The site on the addiction module toxin RelE from Candidatus Taylorbacteria poses a mixed chemical problem. Its strands present lysine and arginine, while nearby loops combine more positive charge with aromatic and aliphatic side chains. A binder has to accommodate the charges and cover the greasy surface at once.

Target: MEYKIVPTKTFERTLKKLDRAVAKRALAKINKLRNNTGEIIRLHFTPKGLEGLYKYKIGEWRVLLWLDESKKEITLYRVGHRKEIYRNL

Starting design, a helical minibinder of 90 residues: MDELLEEAKGYDTEDDLEDLLNYFEAVLSAAVDDGEEEEAEKAIEGYTALFFLILKKLGLPPGDSKLTRRLRRIVRKNRRRLRRRRRRRQ

Predicted structure:
Amino acid sequence: MEYKIVPTKTFERTLKKLDRAVAKRALAKINKLRNNTGEIIRLHFTPKGLEGLYKYKIGEWRVLLWLDESKKEITLYRVGHRKEIYRNL
Amino acid sequence: MDELLEEAKGYDTEDDLEDLLNYFEAVLSAAVDDGEEEEAEKAIEGYTALFFLILKKLGLPPGDSKLTRRLRRIVRKNRRRLRRRRRRRQ
């Protein structure tokens, strides 16, 4: 059973900052998470309020997300360049 | 322990190791800013162990590399900050 992708307002704002071609490519890769979560990596020692966060690598870009296995949902938090993605967590 | 080894499998390049340091620096700084001394020390211990595990996986020497020096600077800076916070409370 495939995962439902649920973007947050924060994710939408960060997505809009990306170049159009990059955003399209990122969304295509994110869509593949519906059927394959094997490449997400759990982040440890997350700040309060961000418990359970994962990262997903798309070339030089990163997506931060939550995975809810019981609901089969992936909640998208942020997207950005690897040098910027962790600022102001 | 098996969790740490599993996380290391997602790190295949030196750029991935730099990404780990970017994240570690951000979370350690936040923990210190919030006065969370125990959480800060746990993060230092955990990410230092993970860093050297990945370094070994990549075949990189454990000494005097750019990334190893960066790790040590991150730790030293934030431990100094923790010591200053402790002194102010005393």

All structures here are computed, and effects on binding are judged from those models rather than measured. Every edit is to the binder.

## Step 1: Positions 16 and 26

With Asp16→Pro/Ala26→Gly, predicted affinity falls sharply. In the starting design, Asp16 forms a salt bridge with target Lys57 and Ala26 rests on target Tyr86. The variant cannot be placed confidently, plausibly because proline and glycine both destabilize helix 2.

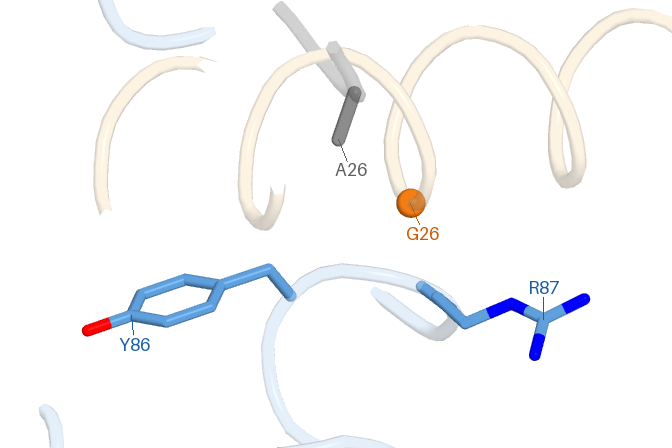
Ala26→Gly near target Tyr86 and Arg87, with the old side chain gray, the new one orange and target residues blue. These views use one predicted model apiece and draw its polar contacts as dashes; the description keeps to bonds found in a majority of the models.

## Step 2: Positions 27 and 42

Val27→Leu/Lys42→Tyr is predicted to be very damaging. Leu27 extends valine's contact with target Pro47 to Phe45 and Thr46, and Tyr42 also covers Phe45. However, binder Tyr23 loses its hydrogen bond to the target His44 backbone, and binder Ala43 leaves Phe45. The added bulk may displace existing contacts.

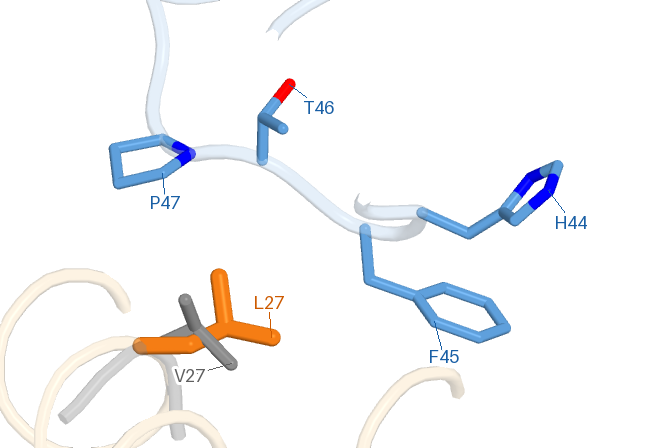
Val27→Leu beside target His44, Phe45, Thr46 and Pro47.

## Step 3: Positions 7 and 30

Predicted affinity rises with Glu7→Ser/Ala30→Arg. Ser7 keeps a hydrogen bond to target His44, though not glutamate's packing. Arg30 reaches the backbone of target Leu89, donating a hydrogen bond where alanine made no stable contact. That reach may explain the gain, but neither edit is tested alone. Both carry forward in the current lead.

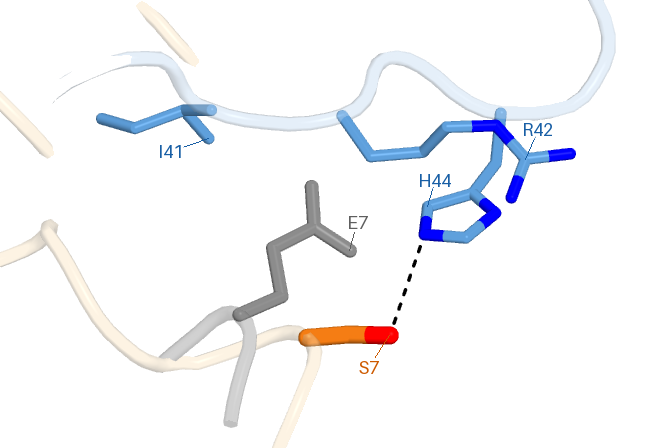
Glu7→Ser with target Ile41, Arg42 and His44.

## Step 4: Positions 23 and 47

Tyr23→Phe/Tyr47→Leu is predicted to be tolerated, with little change. Each tyrosine gives up its hydrogen bond to the target His44 backbone. Phe23 still lies against target Leu43, His44, Tyr86 and Leu89, adding Thr46, while Leu47 retains Phe45. Nonpolar packing seems sufficient here, but the current lead stays.

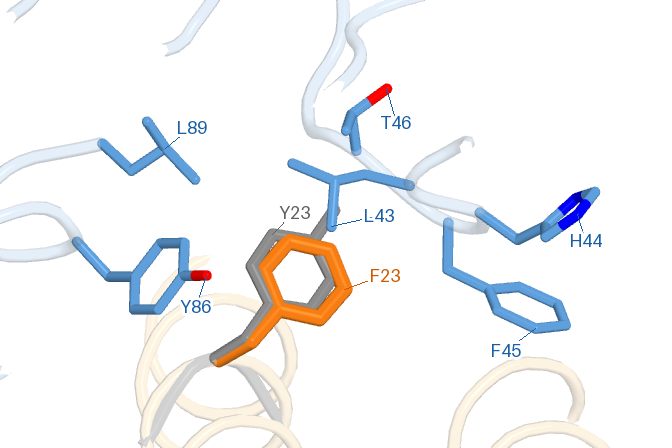
Tyr23→Phe among target Leu43, His44, Tyr86 and Leu89.

## Step 5: Positions 18 and 23

Glu18→Pro/Tyr23→Trp is predicted to bind much more weakly. Pro18 forfeits the salt bridge to target Arg82 and probably strains helix 2. Trp23 keeps the backbone hydrogen bond, but its packing shifts from target His44 toward Thr46 and Pro47. Either edit could be responsible.

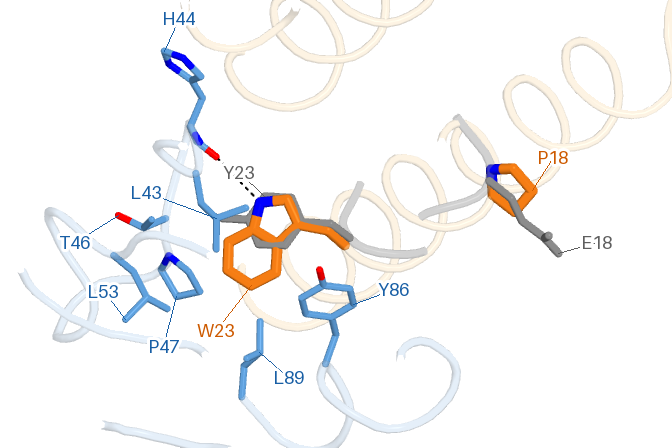
Tyr23→Trp/Glu18→Pro, with target Leu43, His44, Pro47 and Tyr86.

## Step 6: Positions 18 and 47

Glu18→Arg/Tyr47→Arg brings a large fall in predicted affinity. Arg18 loses the pairing with target Arg82, and Arg47 moves its hydrogen bond from the target's His44 backbone to that of Phe45. Adding positive charge opposite a basic surface is a likely cost.

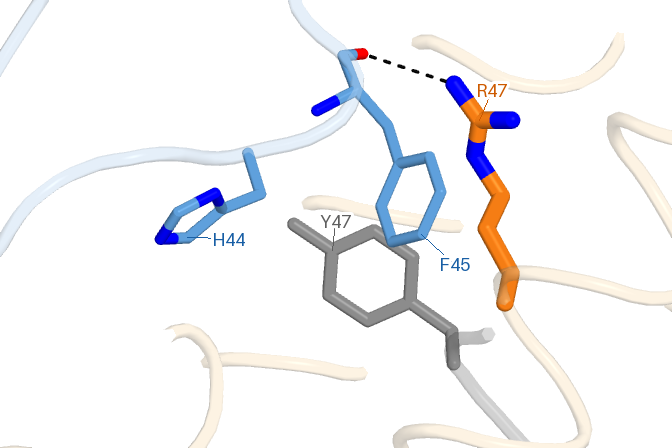
Tyr47→Arg beside target His44 and Phe45.

## Step 7: Positions 19 and 46

For Asp19→Tyr/Gly46→Ile, predicted binding is far weaker. Asp19 bridges target Lys55 and Arg62 and hydrogen-bonds to Tyr86, whereas binder Gly46 only grazes target Phe45. No reliable binding geometry emerges for the variant. Tyrosine cannot supply the charge pairing, and isoleucine may crowd the loop.

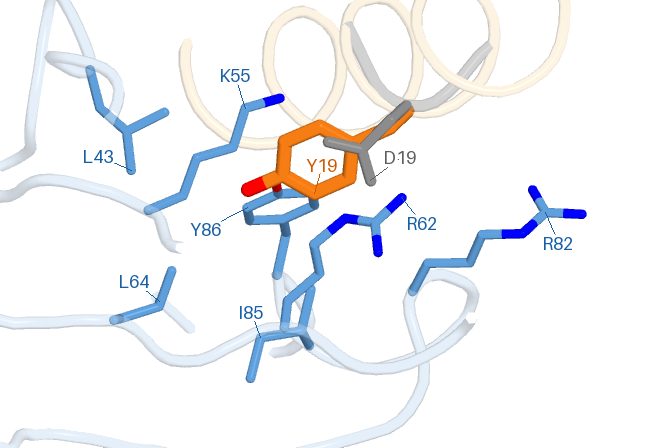
Asp19→Tyr laid onto the earlier design's pose, near target Lys55, Arg62 and Tyr86.

## Step 8: Positions 18 and 47

Glu18→Asp/Tyr47→Gln leaves predicted affinity about level. The shorter acid still pairs with target Arg82, and Gln47 stays against target Phe45 while releasing His44. As in step 4, the hydroxyl of binder Tyr47 looks dispensable. Neither edit is kept.

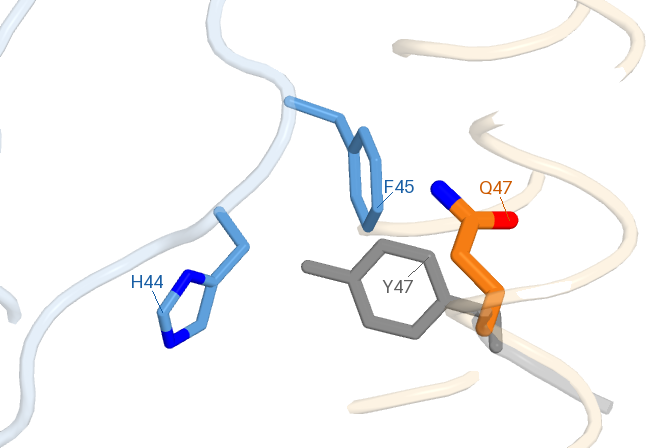
Tyr47→Gln next to target His44 and Phe45.

## Step 9: Positions 11 and 16

Tyr11→Glu/Asp16→Gln is predicted to be severely damaging. Glu11 trades aromatic packing on target Ile41 and Lys55 for a salt bridge to Lys55, while neutral Gln16 lets go of target Lys57. The new ion pair evidently does not repay these losses.

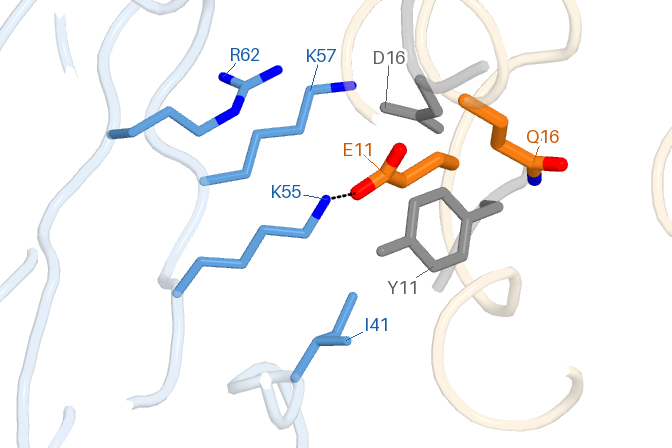
Tyr11→Glu/Asp16→Gln with target Ile41, Lys55, Lys57 and Arg62.

## Step 10: Positions 18 and 26

Predicted affinity falls steeply with Glu18→Met/Ala26→Leu, and the binder's placement becomes uncertain. Methionine cannot form the salt bridge to target Arg82, and leucine may be too large where alanine meets target Tyr86.

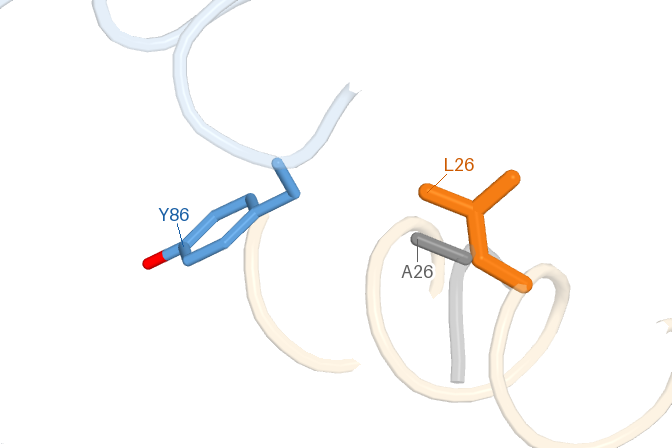
Ala26→Leu facing target Tyr86.

## Step 11: Positions 7 and 23

The Ser7→Asn/Tyr23→Ser variant is predicted to bind far more weakly. Asn7 adds contact with target His44, but Ser23 keeps only Tyr86 from the patch that tyrosine covered. Binder Asp19 also loses its hydrogen bond to target Tyr86. Removing the ring probably leaves the patch underfilled.

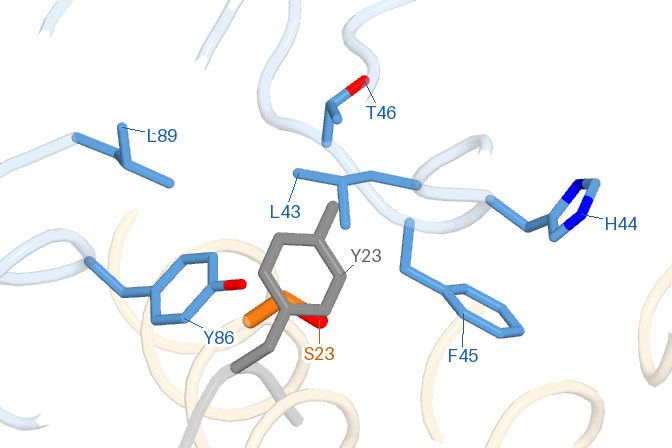
Tyr23→Ser amid target Leu43, His44, Tyr86 and Leu89.

## Step 12: Positions 18 and 23

Glu18→Asp/Tyr23→Ile lowers predicted affinity greatly. Asp18 retains target Arg82 and was tolerated in step 8, so suspicion falls on Ile23. It touches target Leu43 and Tyr86 but misses His44 and Leu89, suggesting that hydrophobicity cannot replace the reach of a ring.

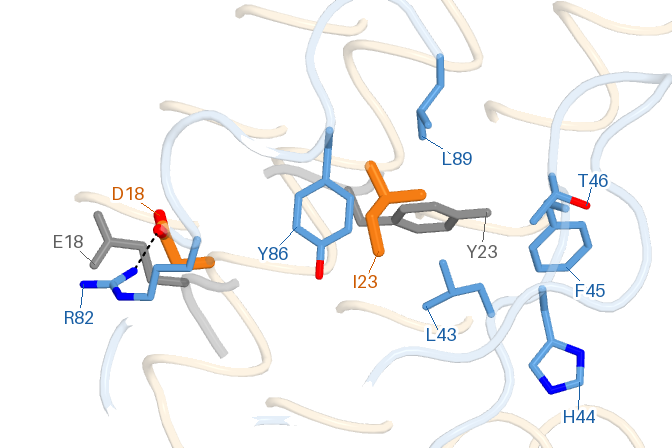
Tyr23→Ile/Glu18→Asp with target Leu43, His44, Arg82 and Tyr86.

## Step 13: Positions 23 and 30

Tyr23→Asp/Arg30→Gln is predicted to be highly damaging, and the complex cannot be modelled with confidence. Aspartate would put charge against the target leucines that tyrosine covered, and glutamine may fall short of the target Leu89 backbone.

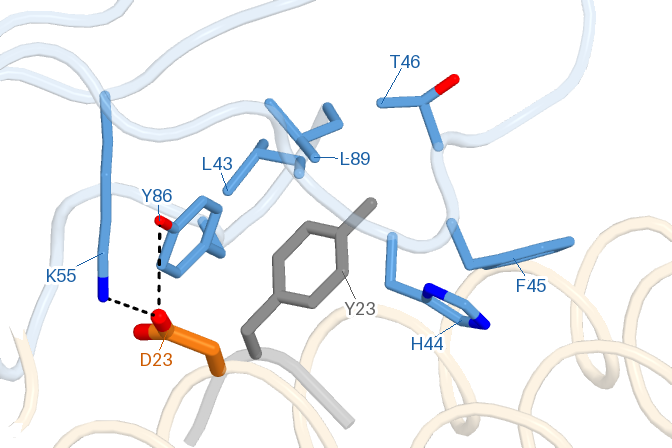
Tyr23→Asp near target Leu43, His44, Tyr86 and Leu89.

## Step 14: Positions 7 and 16

With Ser7→Asp/Asp16→Ser, predicted affinity falls, though less drastically. Asp7 preserves the hydrogen bond to target His44, but Ser16 has no lasting partner. The missing salt bridge to target Lys57 is the likelier cause, consistent with steps 1 and 9.

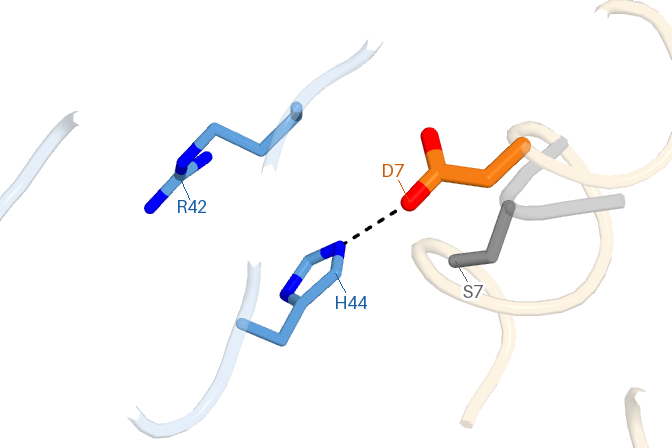
Ser7→Asp beside target Arg42 and His44.

## Step 15: Positions 19 and 42

Asp19→Glu/Lys42→Ala is predicted to bind more tightly. Glu19 keeps aspartate's links to target Lys55, Arg62 and Tyr86, and its longer chain now also lies along Arg62. Ala42 settles onto target Phe45, which lysine only brushed.

Elsewhere, binder Asp15 pairs with target Arg82 and binder Leu4 meets His44, while Ser7 loses its hydrogen bond and Tyr11 its packing. The interface seems to reseat, so credit cannot be divided. Both edits enter the current lead.

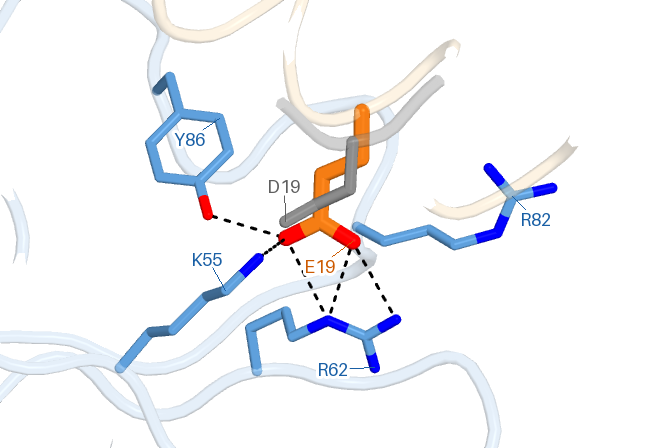
Asp19→Glu among target Lys55, Arg62, Arg82 and Tyr86.

## Step 16: Positions 7 and 23

Ser7→Glu/Tyr23→Phe causes a large fall in predicted affinity. Glu7 hydrogen-bonds to target His44, which serine no longer did, but Phe23 loses both the hydrogen bond and the packing there. Binder Val27 and Glu39 also leave target Phe45, suggesting a looser hold on this loop.

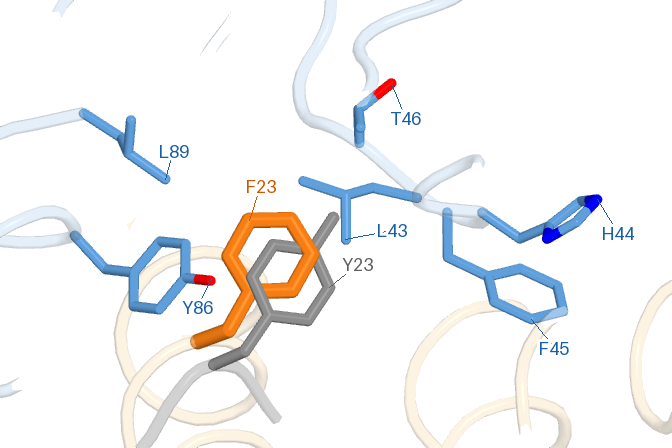
Tyr23→Phe with target Leu43, His44, Phe45 and Tyr86.

## Step 17: Positions 23 and 78

Tyr23→Phe/Asn78→His is predicted to bind much more weakly. Position 78, in helix 4, makes no stable target contact before or after, which points to Phe23. It again loses target His44, and the same contacts with Phe45 disappear. In step 4, phenylalanine kept its packing on His44, so the value of the hydroxyl appears to depend on the surrounding residues.

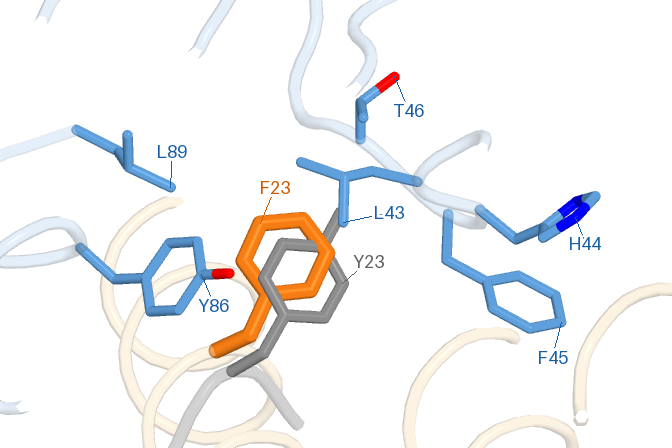
Tyr23→Phe beside target His44, Phe45, Tyr86 and Leu89.

## Step 18: Positions 22 and 23

Predicted affinity falls heavily with Asn22→Gln/Tyr23→Trp. Either amide only skims target Arg82, Lys83 and Tyr86. Trp23 keeps the backbone hydrogen bond but, as in step 5, packs toward target Thr46 and Pro47 instead of His44. Binder Glu39 and Ala42 lose target Phe45, so the larger ring probably disturbs the fit.

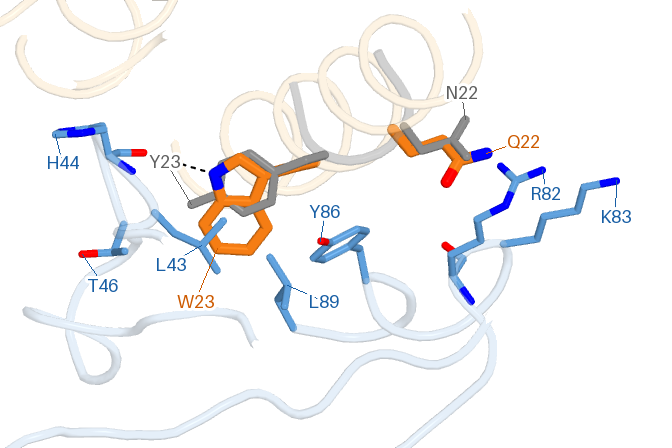
Tyr23→Trp/Asn22→Gln with target Leu43, His44, Arg82 and Tyr86.

## What this target wants

The best design comes from step 15 and carries Glu7→Ser/Asp19→Glu/Ala30→Arg/Lys42→Ala. It is predicted to bind much more tightly than the start, with a confidently modelled interface.

Final design: MDELLESAKGYDTEDDLEELLNYFEAVLSRAVDDGEEEEAEAAIEGYTALFFLILKKLGLPPGDSKLTRRLRRIVRKNRRRLRRRRRRRQ

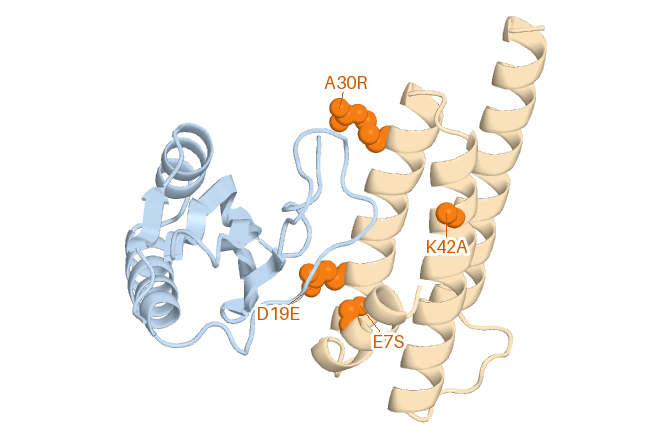
The whole final complex, with the target pale blue, the binder pale orange and side chains that differ from the start as orange spheres.

The predictions favor an acidic stretch on helix 2 facing the target's basic residues: Asp16 for Lys57, Glu19 for Lys55 and Arg62, and acids at 15 and 18 near Arg82. Beside it, they favor tyrosine at 23, which covers target Leu43, His44, Tyr86 and Leu89 while hydrogen-bonding to the His44 backbone.

At the edges, the preferred design has Ala26 against target Tyr86, compact Val27, Ala42 and Ala43 around target Phe45, and a long Arg30 reaching the target Leu89 backbone. Position 47 appears more permissive, accepting leucine or glutamine in the backgrounds tested.

Because edits came in pairs, individual preferences remain inferences. The predictions argue against removing the acids at 16, 18 or 19, adding positive charge opposite the basic patch, putting proline or glycine into helix 2, crowding Phe45 or Tyr86 on the target, and replacing the binder's Tyr23.